# Fitting a helical minibinder to a GIY-YIG domain protein

How can a binder cover exposed aromatic rings while also accommodating the charged and polar groups around them? That is the problem posed by this site on a GIY-YIG catalytic domain-containing protein from a Bacteroidales bacterium, where tryptophan and tyrosine lie among threonines and both basic and acidic residues. The starting design is a 66-residue minibinder with two helices.

Target sequence: MKNLIKVSILRELLIQKQSGIDKRKGIYCWWFNSIAAQEILSPLKLEQSIVSRIQKKIMNDGIEYWALYFGVSKDMLNRAKWHVLQEHTITAVKYGTLSTLRQTISALLNIPMSISENAVNQFIDANCYWEWEYNDMPEERERLELSSSVCYPLNIKENRTLNKDSLYRLKQLRKLYKDY

Starting binder: MRRRVVTDSEITYLVRMVDRILRSVRRARARGDHRAARILSRRLRRLGRILTVEAREFRREQRRYQ

This is the structural model for those sequences.
């Protein structure tokens, strides 16, 4: 919880090579302000019992944020670059190498991945914090987090807390907006 | 047999190389340079085959870690 940054600021620091993020193993979480979270989640038609299991907190800006996406990395700096700075080229879309988070946001914004780069950038810069924690055993930390009752509605793999219909909708939207 | 882990940086580099050659093929065709277009197209196909393999391994690793 000690490493927390607004994504708009993180983007600038990554471009300038001044982020201070190490190439270490760890875990990370993406926080979306409550208005943006409700907007981006609306296509999933989440039941209130699932929404109640989403982790929420008030950030220093006085605004409520919802934790929608949890991940692990063997190289935190490279993972930050991959989620924040990745370009949406025809090749990246065709070969399926876009950030999972960027693909998901594109789909939930109803914009084809080949043309959504700027929209995704604007959305995450305006609405998101990135939180990270170094951990030498991140897979074990992940198992602990995902075994809890907390729901990360944008996580696709092994999401036990999202109901089958919502997960299916997310997967279908991602497929629909991946193609040209 | 040990699978090589494809890093985020490595896949980004390969994607950029393929994109660059694709644009060069399109420019050669637009100007009527059919010899250059053939040479660049062969390079594009070779890199595309490499990227197909590396992207598959990258996606498999990403599914483990998100």
């Amino acid at each position: 919880m000690k490493n927390l940054i607004k994504v708009s600021i993180l983007r600038e620091l990554l471009i300038q090579k001044q982020s201070g993020i190490d190439k270490r193993k760890g875990i990370y979480c993406w926080w979306f302000n409550s208005i943006a979270a409700q907007e981006i989640l609306s296509p999933l038609k989440l039941e209130q019992s699932i929404v109640s299991r989403i982790q929420k907190k008030i950030m220093n800006d006085g605004i409520e944020y919802w934790a929608l996406y949890f991940g692990v990395s063997k190289d935190m700096l490279n993972r930050a670059k991959w989620h924040v700075l990745q370009e949406h080229t025809i090749t990246a879309v065709k070969y399926g190498t876009l950030s999972t988070l960027r693909q998901t946001i594109s789909a939930l914004l109803n914009i084809p991945m080949s043309i959504s780069e700027n929209a995704v950038n604007q959305f995450i810069d305006a609405n998101c914090y990135w939180e990270w924690e170094y951990n030498d055993m991140p897979e074990e930390r992940e198992r602990l987090e995902l075994s809890s009752s907390v729901c990360y509605p944008l996580n696709i793999k092994e999401n036990r807390t999202l109901n089958k219909d919502s997960l299916y909708r997310l997967k279908q939207l991602r497929k629909l907006y991946k193609d040209y | 047999m040990r699978r090589r882990v494809v890093t985020d940086s490595e896949i980004t580099y390969l994607v950029r190389m393929v994109d660059r050659i694709l644009r060069s093929v399109r420019r050669a065709r637009a100007r009527g340079d059919h010899r250059a277009a053939r040479i660049l197209s062969r390079r594009l196909r070779r890199l595309g085959r490499i990227l197909t393999v590396e992207a598959r391994e990258f996606r498999r690793e990403q599914r483990r870690y998100q």

Every structure here is predicted, and every verdict on binding is computed from those modelled interfaces rather than measured. Each round edits the current lead, the best binder so far.

## Round 1: G48E

Binder Gly48, in helix 2, only brushes target Tyr95. What does a glutamate do here?

Result: The edit is predicted to be advantageous and is carried forward. Glu48 makes only light contact with target Lys94 and Tyr95. The gain may come from placing negative charge near the lysine, or from replacing glycine with a better helix former.

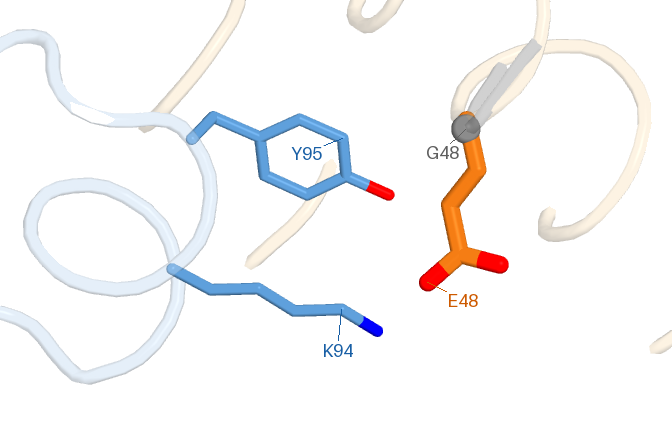
G48E beside target Lys94 and Tyr95, with the old side chain gray, the new one orange and target residues blue. Here and below, any dashes link polar atoms that lie close in one sampled model; only those that persist from model to model count as bonds in the text.

## Round 2: I11Q

Binder Ile11, in helix 1, rests against target Thr97. Can glutamine take its place?

Result: The swap is computed to be unfavorable, so isoleucine stays. Gln11 still meets Thr97, so the contacts alone give no explanation. A flexible, polar amide may suit this spot less than a branched hydrocarbon.

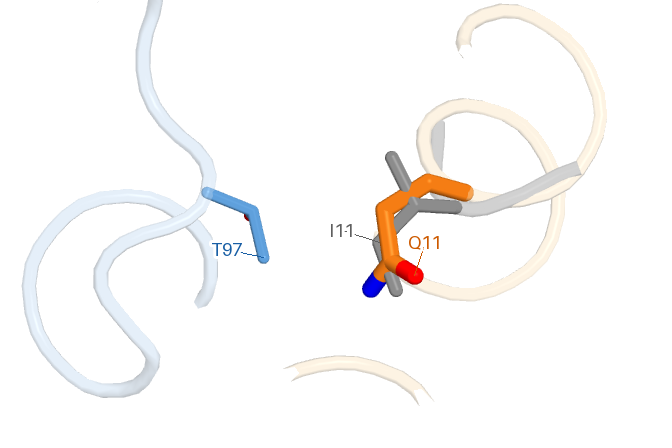
I11Q beside target Thr97.

## Round 3: D8E + Y65W

In helix 1, binder Asp8 lies against target Asn78 and Trp82 and forms a salt bridge with Arg79. In helix 2, binder Tyr65 contacts target Val72, Lys74 and Glu139, hydrogen bonding to the last two. What if both side chains grow?

Result: The pair is predicted to be beneficial and enters the current lead. Glu8 keeps the old contacts and adds packing against target Arg79. Trp65 gives up those hydrogen bonds but extends its coverage to target Ser73 and Pro138. Binder Arg16 also gains a salt bridge with target Glu87. Broader packing plausibly helps, though neither edit can be credited alone.

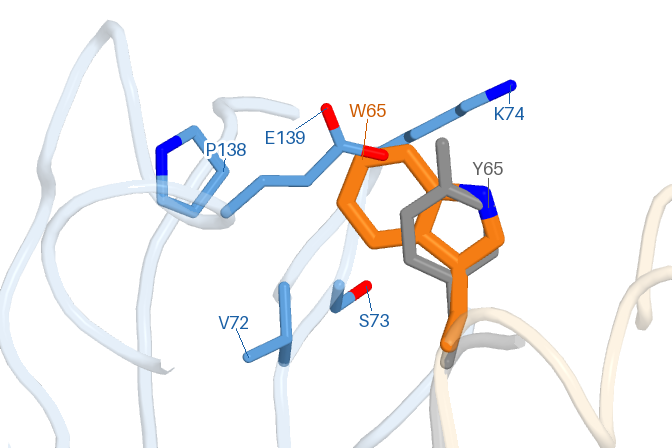
Y65W among target Val72, Ser73, Lys74, Pro138 and Glu139.

## Round 4: Q62E

Binder Gln62, in helix 2, hydrogen bonds to target Arg79 and leans on Trp82. How does an acid compare with the amide?

Result: Glutamate is predicted to be deleterious and is dropped. It loses the hydrogen bond and merely grazes target Trp82, Thr100 and Lys157. Binder Ile11 reaches Trp82, but binder Glu8 and Phe58 lose their packing against target Asn78 and Thr97, respectively. Shedding water from a carboxylate beside the ring may cost more than the nearby arginine repays.

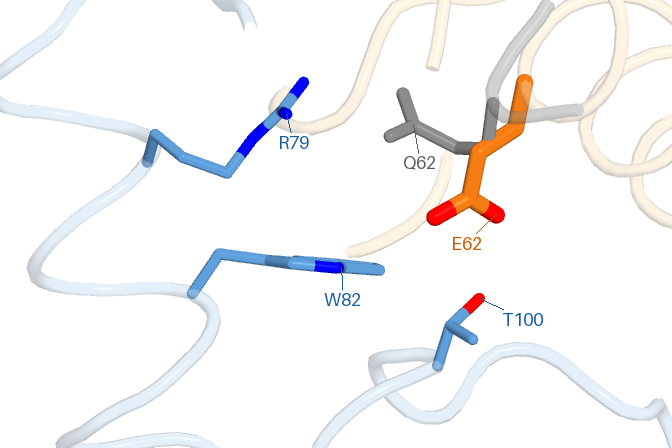
Q62E with target Arg79, Trp82 and Thr100.

## Round 5: Y13P

Binder Tyr13, in helix 1, has no consistent contact with the target. What happens with proline?

Result: The edit is predicted to be neutral and is not kept. Pro13 has no target partner either. Binder Glu8 loses packing against target Asn78 and Arg79, and binder Ser9 loses its hydrogen bond to Asn78, perhaps because proline disturbs the helix. A new salt bridge from binder Glu48 to target Lys94 may compensate.

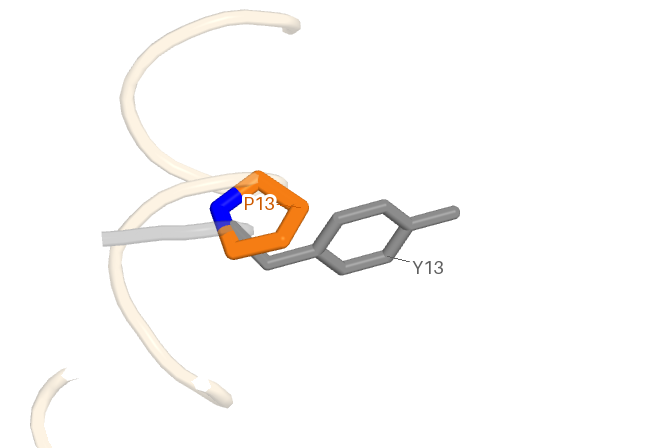
Y13P, with no target residue close enough to draw.

## Round 6: L51I + R59Y

In helix 2, binder Leu51 sits against target Tyr95, while binder Arg59 hydrogen bonds to that tyrosine's backbone and contacts target Gly96. How do isoleucine and tyrosine fare?

Result: Together they are predicted to be severely damaging, and both are discarded. Ile51 still meets Tyr95, but Tyr59 finds no lasting contact. Binder Glu8 and Phe58 also lose some packing, although binder Ile11 reaches target Trp82. Losing the arginine's hold on the backbone is a likely cause, but the edits are not tested separately.

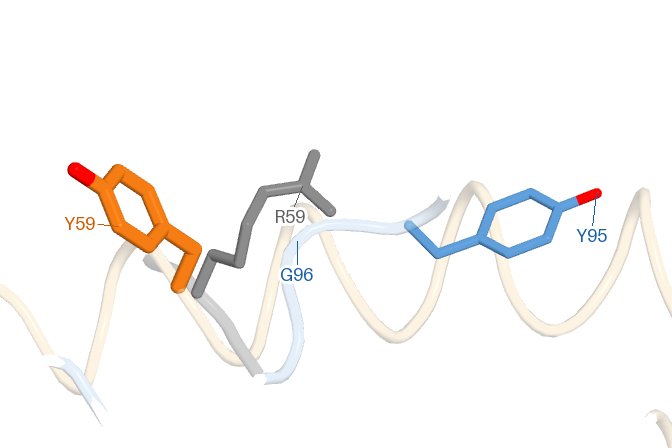
R59Y near target Tyr95 and Gly96.

## Round 7: E48R + E61I

In helix 2 of the current lead, Glu48 rests on target Tyr95, and Glu61 forms a salt bridge with target Lys74. What follows from replacing both acids?

Result: The combination is computed to be strongly unfavorable, so both glutamates remain. Arg48 brings positive charge close to target Lys94, and Ile61 cannot pair with Lys74. Repulsion at one lysine and lost attraction at the other could both contribute.

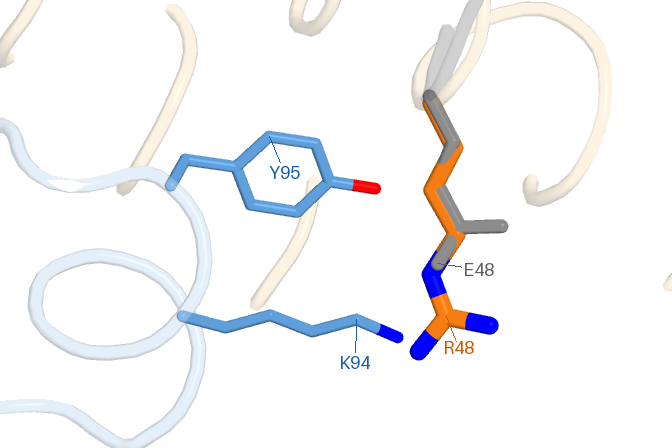
E48R beside target Lys94 and Tyr95.

## Round 8: V5T + I21V

Binder Val5, in the opening loop, grazes target Lys74, while binder Ile21, in helix 1, has no regular target partner. Do threonine and valine change the picture?

Result: Both together are predicted to be tolerated, and the current lead stands. Thr5 grazes the same lysine and Val21 stays out of contact, which probably explains the tie, although binder Glu8 loses its packing against target Arg79.

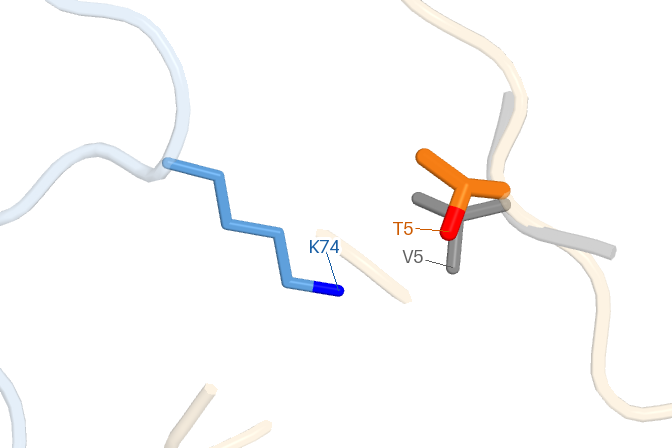
V5T near target Lys74.

## Round 9: E8N + L51P + Q62R

Binder Glu8 contacts target Asn78 and Trp82 and pairs with Arg79. Binder Leu51 meets target Tyr95, and binder Gln62 engages target Arg79 and Trp82. What if all three change?

Result: This set is predicted to be highly deleterious and is rejected. The binder can no longer be placed reliably, so no new contacts can be assigned. Removing a salt bridge, putting proline inside helix 2 and adding positive charge near target Arg79 are all plausible causes.

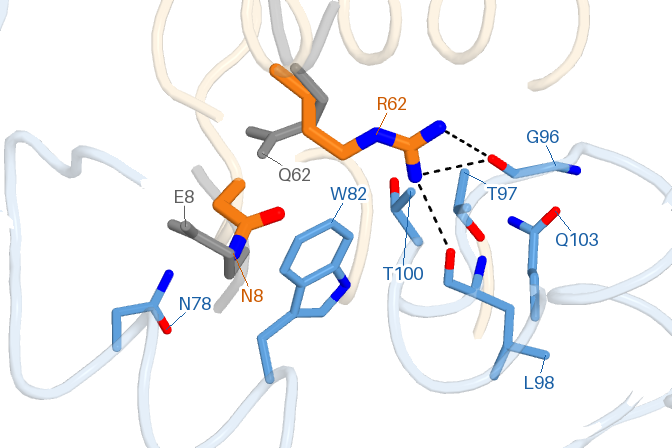
Q62R + E8N with target Asn78, Trp82, Gly96, Thr97, Leu98, Thr100 and Gln103.

## Round 10: T7D + R38D + Q62M

Binder Thr7, in the opening loop, lightly touches target Asn78. In helix 2, binder Arg38 has no stable target contact, while binder Gln62 hydrogen bonds to target Arg79 and lies against Trp82. What do two aspartates and a methionine bring?

Result: The trio is computed to be favorable and is carried forward. Asp7 hydrogen bonds to Asn78 in place of binder Ser9, despite lying near the like charge of target Asp75. Asp38 has no partner. Met62 keeps the Trp82 packing without the hydrogen bond, and Arg79 now bonds to the backbone of binder Trp65. The new bond at position 7 or a nonpolar neighbor for the ring may account for the gain, but their shares are unknown.

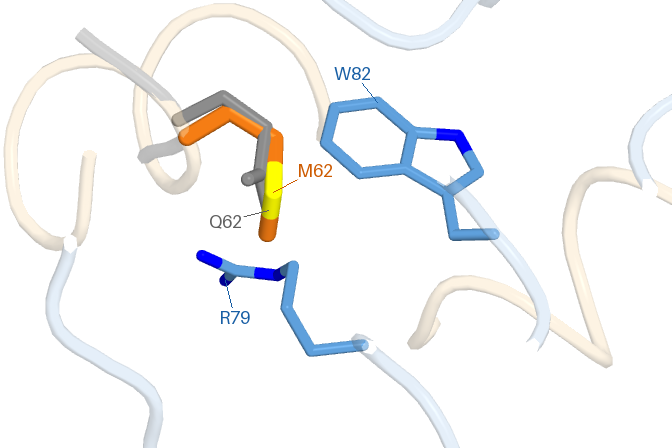
Q62M beside target Arg79 and Trp82.

## Round 11: D7E

Binder Asp7 hydrogen bonds to target Asn78 and lies close to target Asp75. Does an extra methylene matter?

Result: The longer acid is predicted to be damaging, and aspartate is retained. Glu7 has the same hydrogen bond and the same acidic neighbor, so the contacts do not explain the difference. A more flexible side chain may cost more to hold in place.

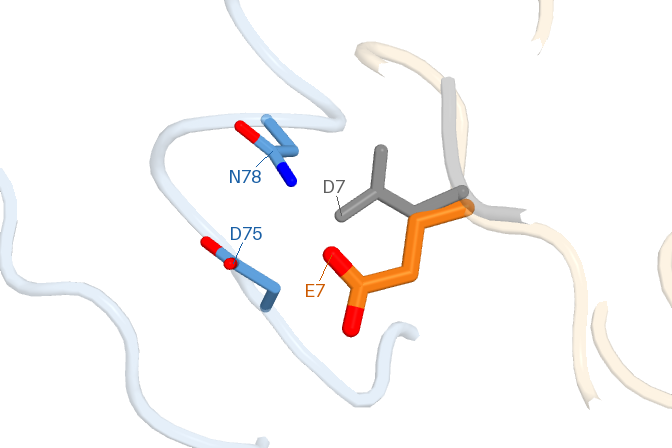
D7E with target Asp75 and Asn78.

## Round 12: R27A

Binder Arg27, in helix 1, makes no persistent target contact. What does trimming it to alanine do?

Result: The change is predicted to be neutral and is not adopted. Ala27 also lacks a partner, suggesting that this charge contributes little to the interface.

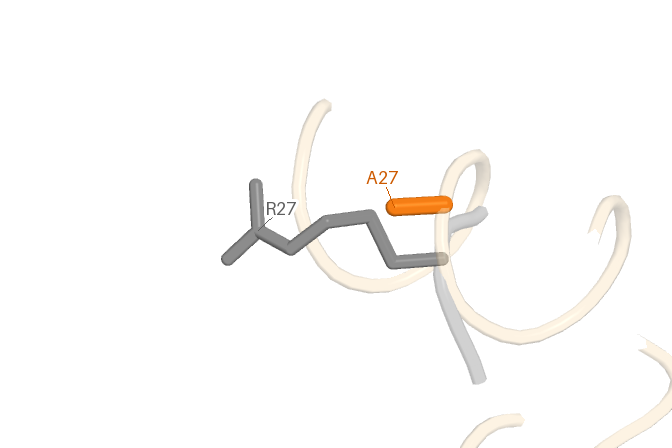
R27A, with no target residue within drawing range.

## Round 13: V53E

Binder Val53, in helix 2, has no regular contact with the target. How is a negative charge received here?

Result: Glutamate is predicted to be tolerated, leaving the current lead unchanged. Glu53 engages nothing on the target, and its charge can probably remain in water.

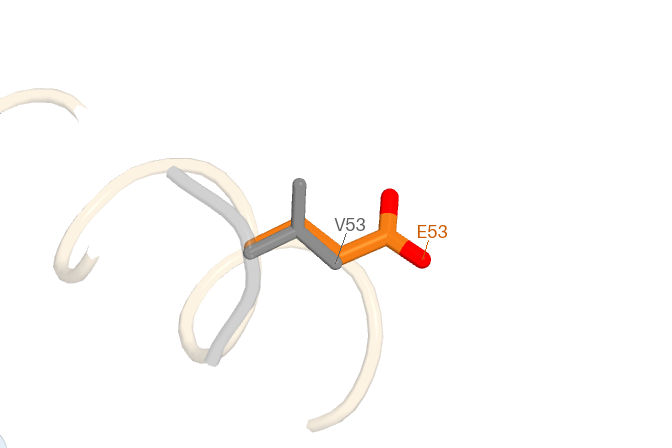
V53E, with no target residue near enough to show.

## Round 14: R63A

Binder Arg63, late in helix 2, hydrogen bonds through its backbone to target Lys157. What happens with alanine?

Result: With the edit predicted to be neutral, the current lead keeps arginine. Ala63 makes the same bond, presumably because a backbone interaction needs little from the side chain.

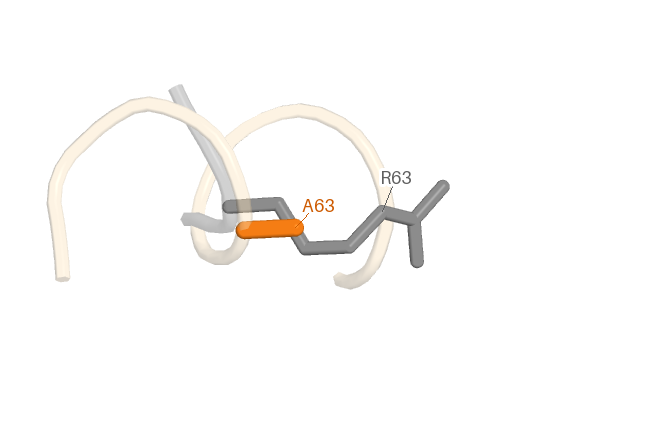
Close-up of R63A, with no target residue drawn.

## Round 15: T52A

Binder Thr52, in helix 2, skims target Tyr95. How does a smaller side chain fit?

Result: Alanine is predicted to be tolerated but offers no advantage and is not kept. It settles more fully against Tyr95, so closer contact does not necessarily improve predicted binding.

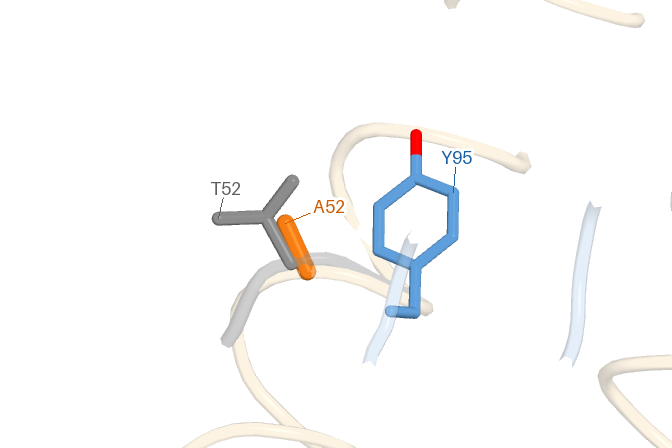
T52A beside target Tyr95.

## Round 16: V5T + I21V + V25T

In the current lead, loop residue Val5 and helix 1 residues Ile21 and Val25 all lack consistent target contacts. What if they become less hydrophobic?

Result: The set is predicted to be neutral, and none of it is carried forward. The replacements gain no target contacts, which likely explains the outcome and agrees with round 8.

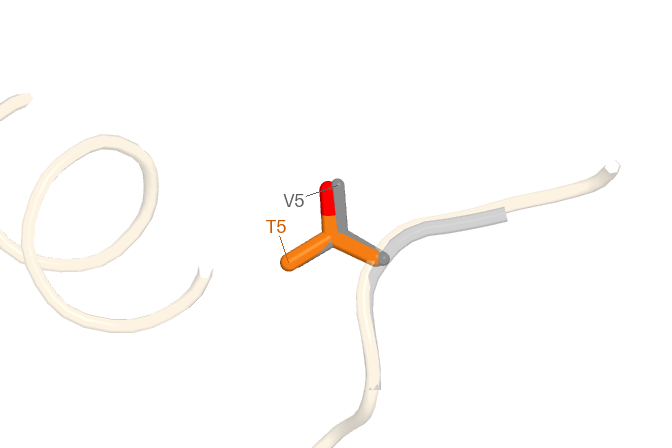
V5T, with no target residue close enough to appear.

## Round 17: L14F + I39R + R45A

Binder Leu14 in helix 1, and Ile39 and Arg45 in helix 2, have no lasting target partners. What comes of changing their size and charge?

Result: The edits are predicted to be tolerated, without displacing the current lead. None of the new residues engages the target. Binder Glu48 gains a salt bridge with target Lys94 and a hydrogen bond to Tyr95, and it is unclear why these bring no net benefit.

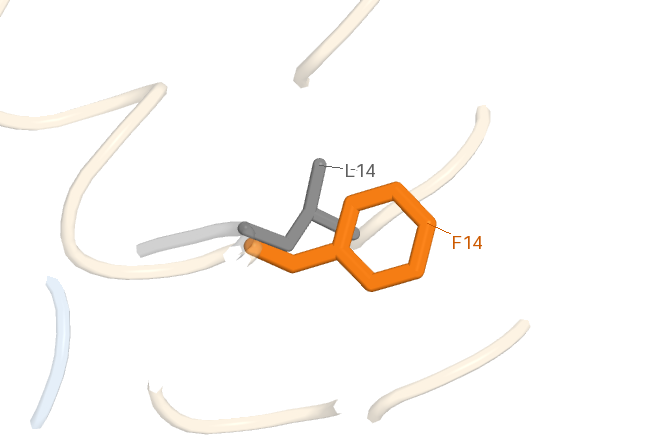
L14F, with no target residue near enough to draw.

## The resulting design

The overall best is the design from round 10, carrying T7D + D8E + R38D + G48E + Q62M + Y65W. Its predicted binding is far better than that of the starting design, and its interface is modelled with confidence.

Final binder: MRRRVVDESEITYLVRMVDRILRSVRRARARGDHRAADILSRRLRRLERILTVEAREFRREMRRWQ

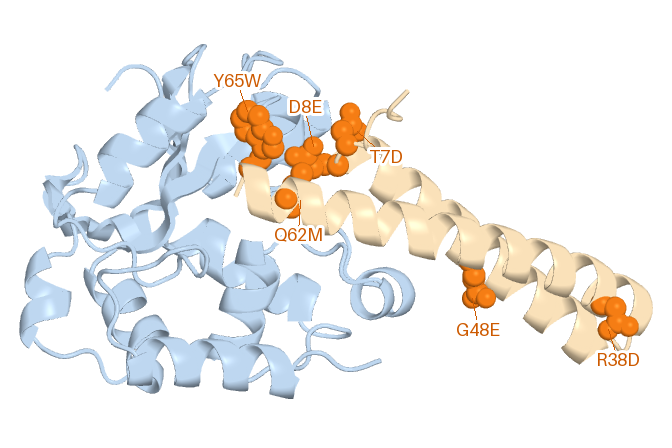
The whole final complex, with the target pale blue, the binder pale orange and side chains that differ from the start as orange spheres.

## What this target wants from a binder

The predictions favor nonpolar coverage of the target's rings and threonines. Binder Phe58 and Met62 cover target Trp82, binder Leu51 and Ala55 meet target Tyr95, and binder Val15 and Val18 lie against target Thr91. At binder position 11, isoleucine is preferred to glutamine against target Thr97. The large ring of binder Trp65 spans target Val72 to Lys74, Pro138 and Glu139.

Around this packing, the favored designs carry well-placed polar groups: a short acid at binder position 7 for target Asn78, and glutamates at binder positions 8, 48 and 61 near target Arg79, Lys94 and Lys74, respectively. Binder Arg59 holds the backbone of target Tyr95, binder Arg16 pairs with target Glu87, and binder Asp19 hydrogen bonds to target Thr89 and Thr91. Single edits support the choices of binder Asp7, Ile11 and Glu48, while the others rest on combined edits or modelled contacts alone.

The predictions disfavor glutamate at binder positions 7 and 62. Combined edits also suggest avoiding arginine at 48 or 62, proline at 51, and the loss of binder Glu8, Arg59 or Glu61. The edits tried at positions with no target contact, or with contact only through the backbone, make little predicted difference on their own.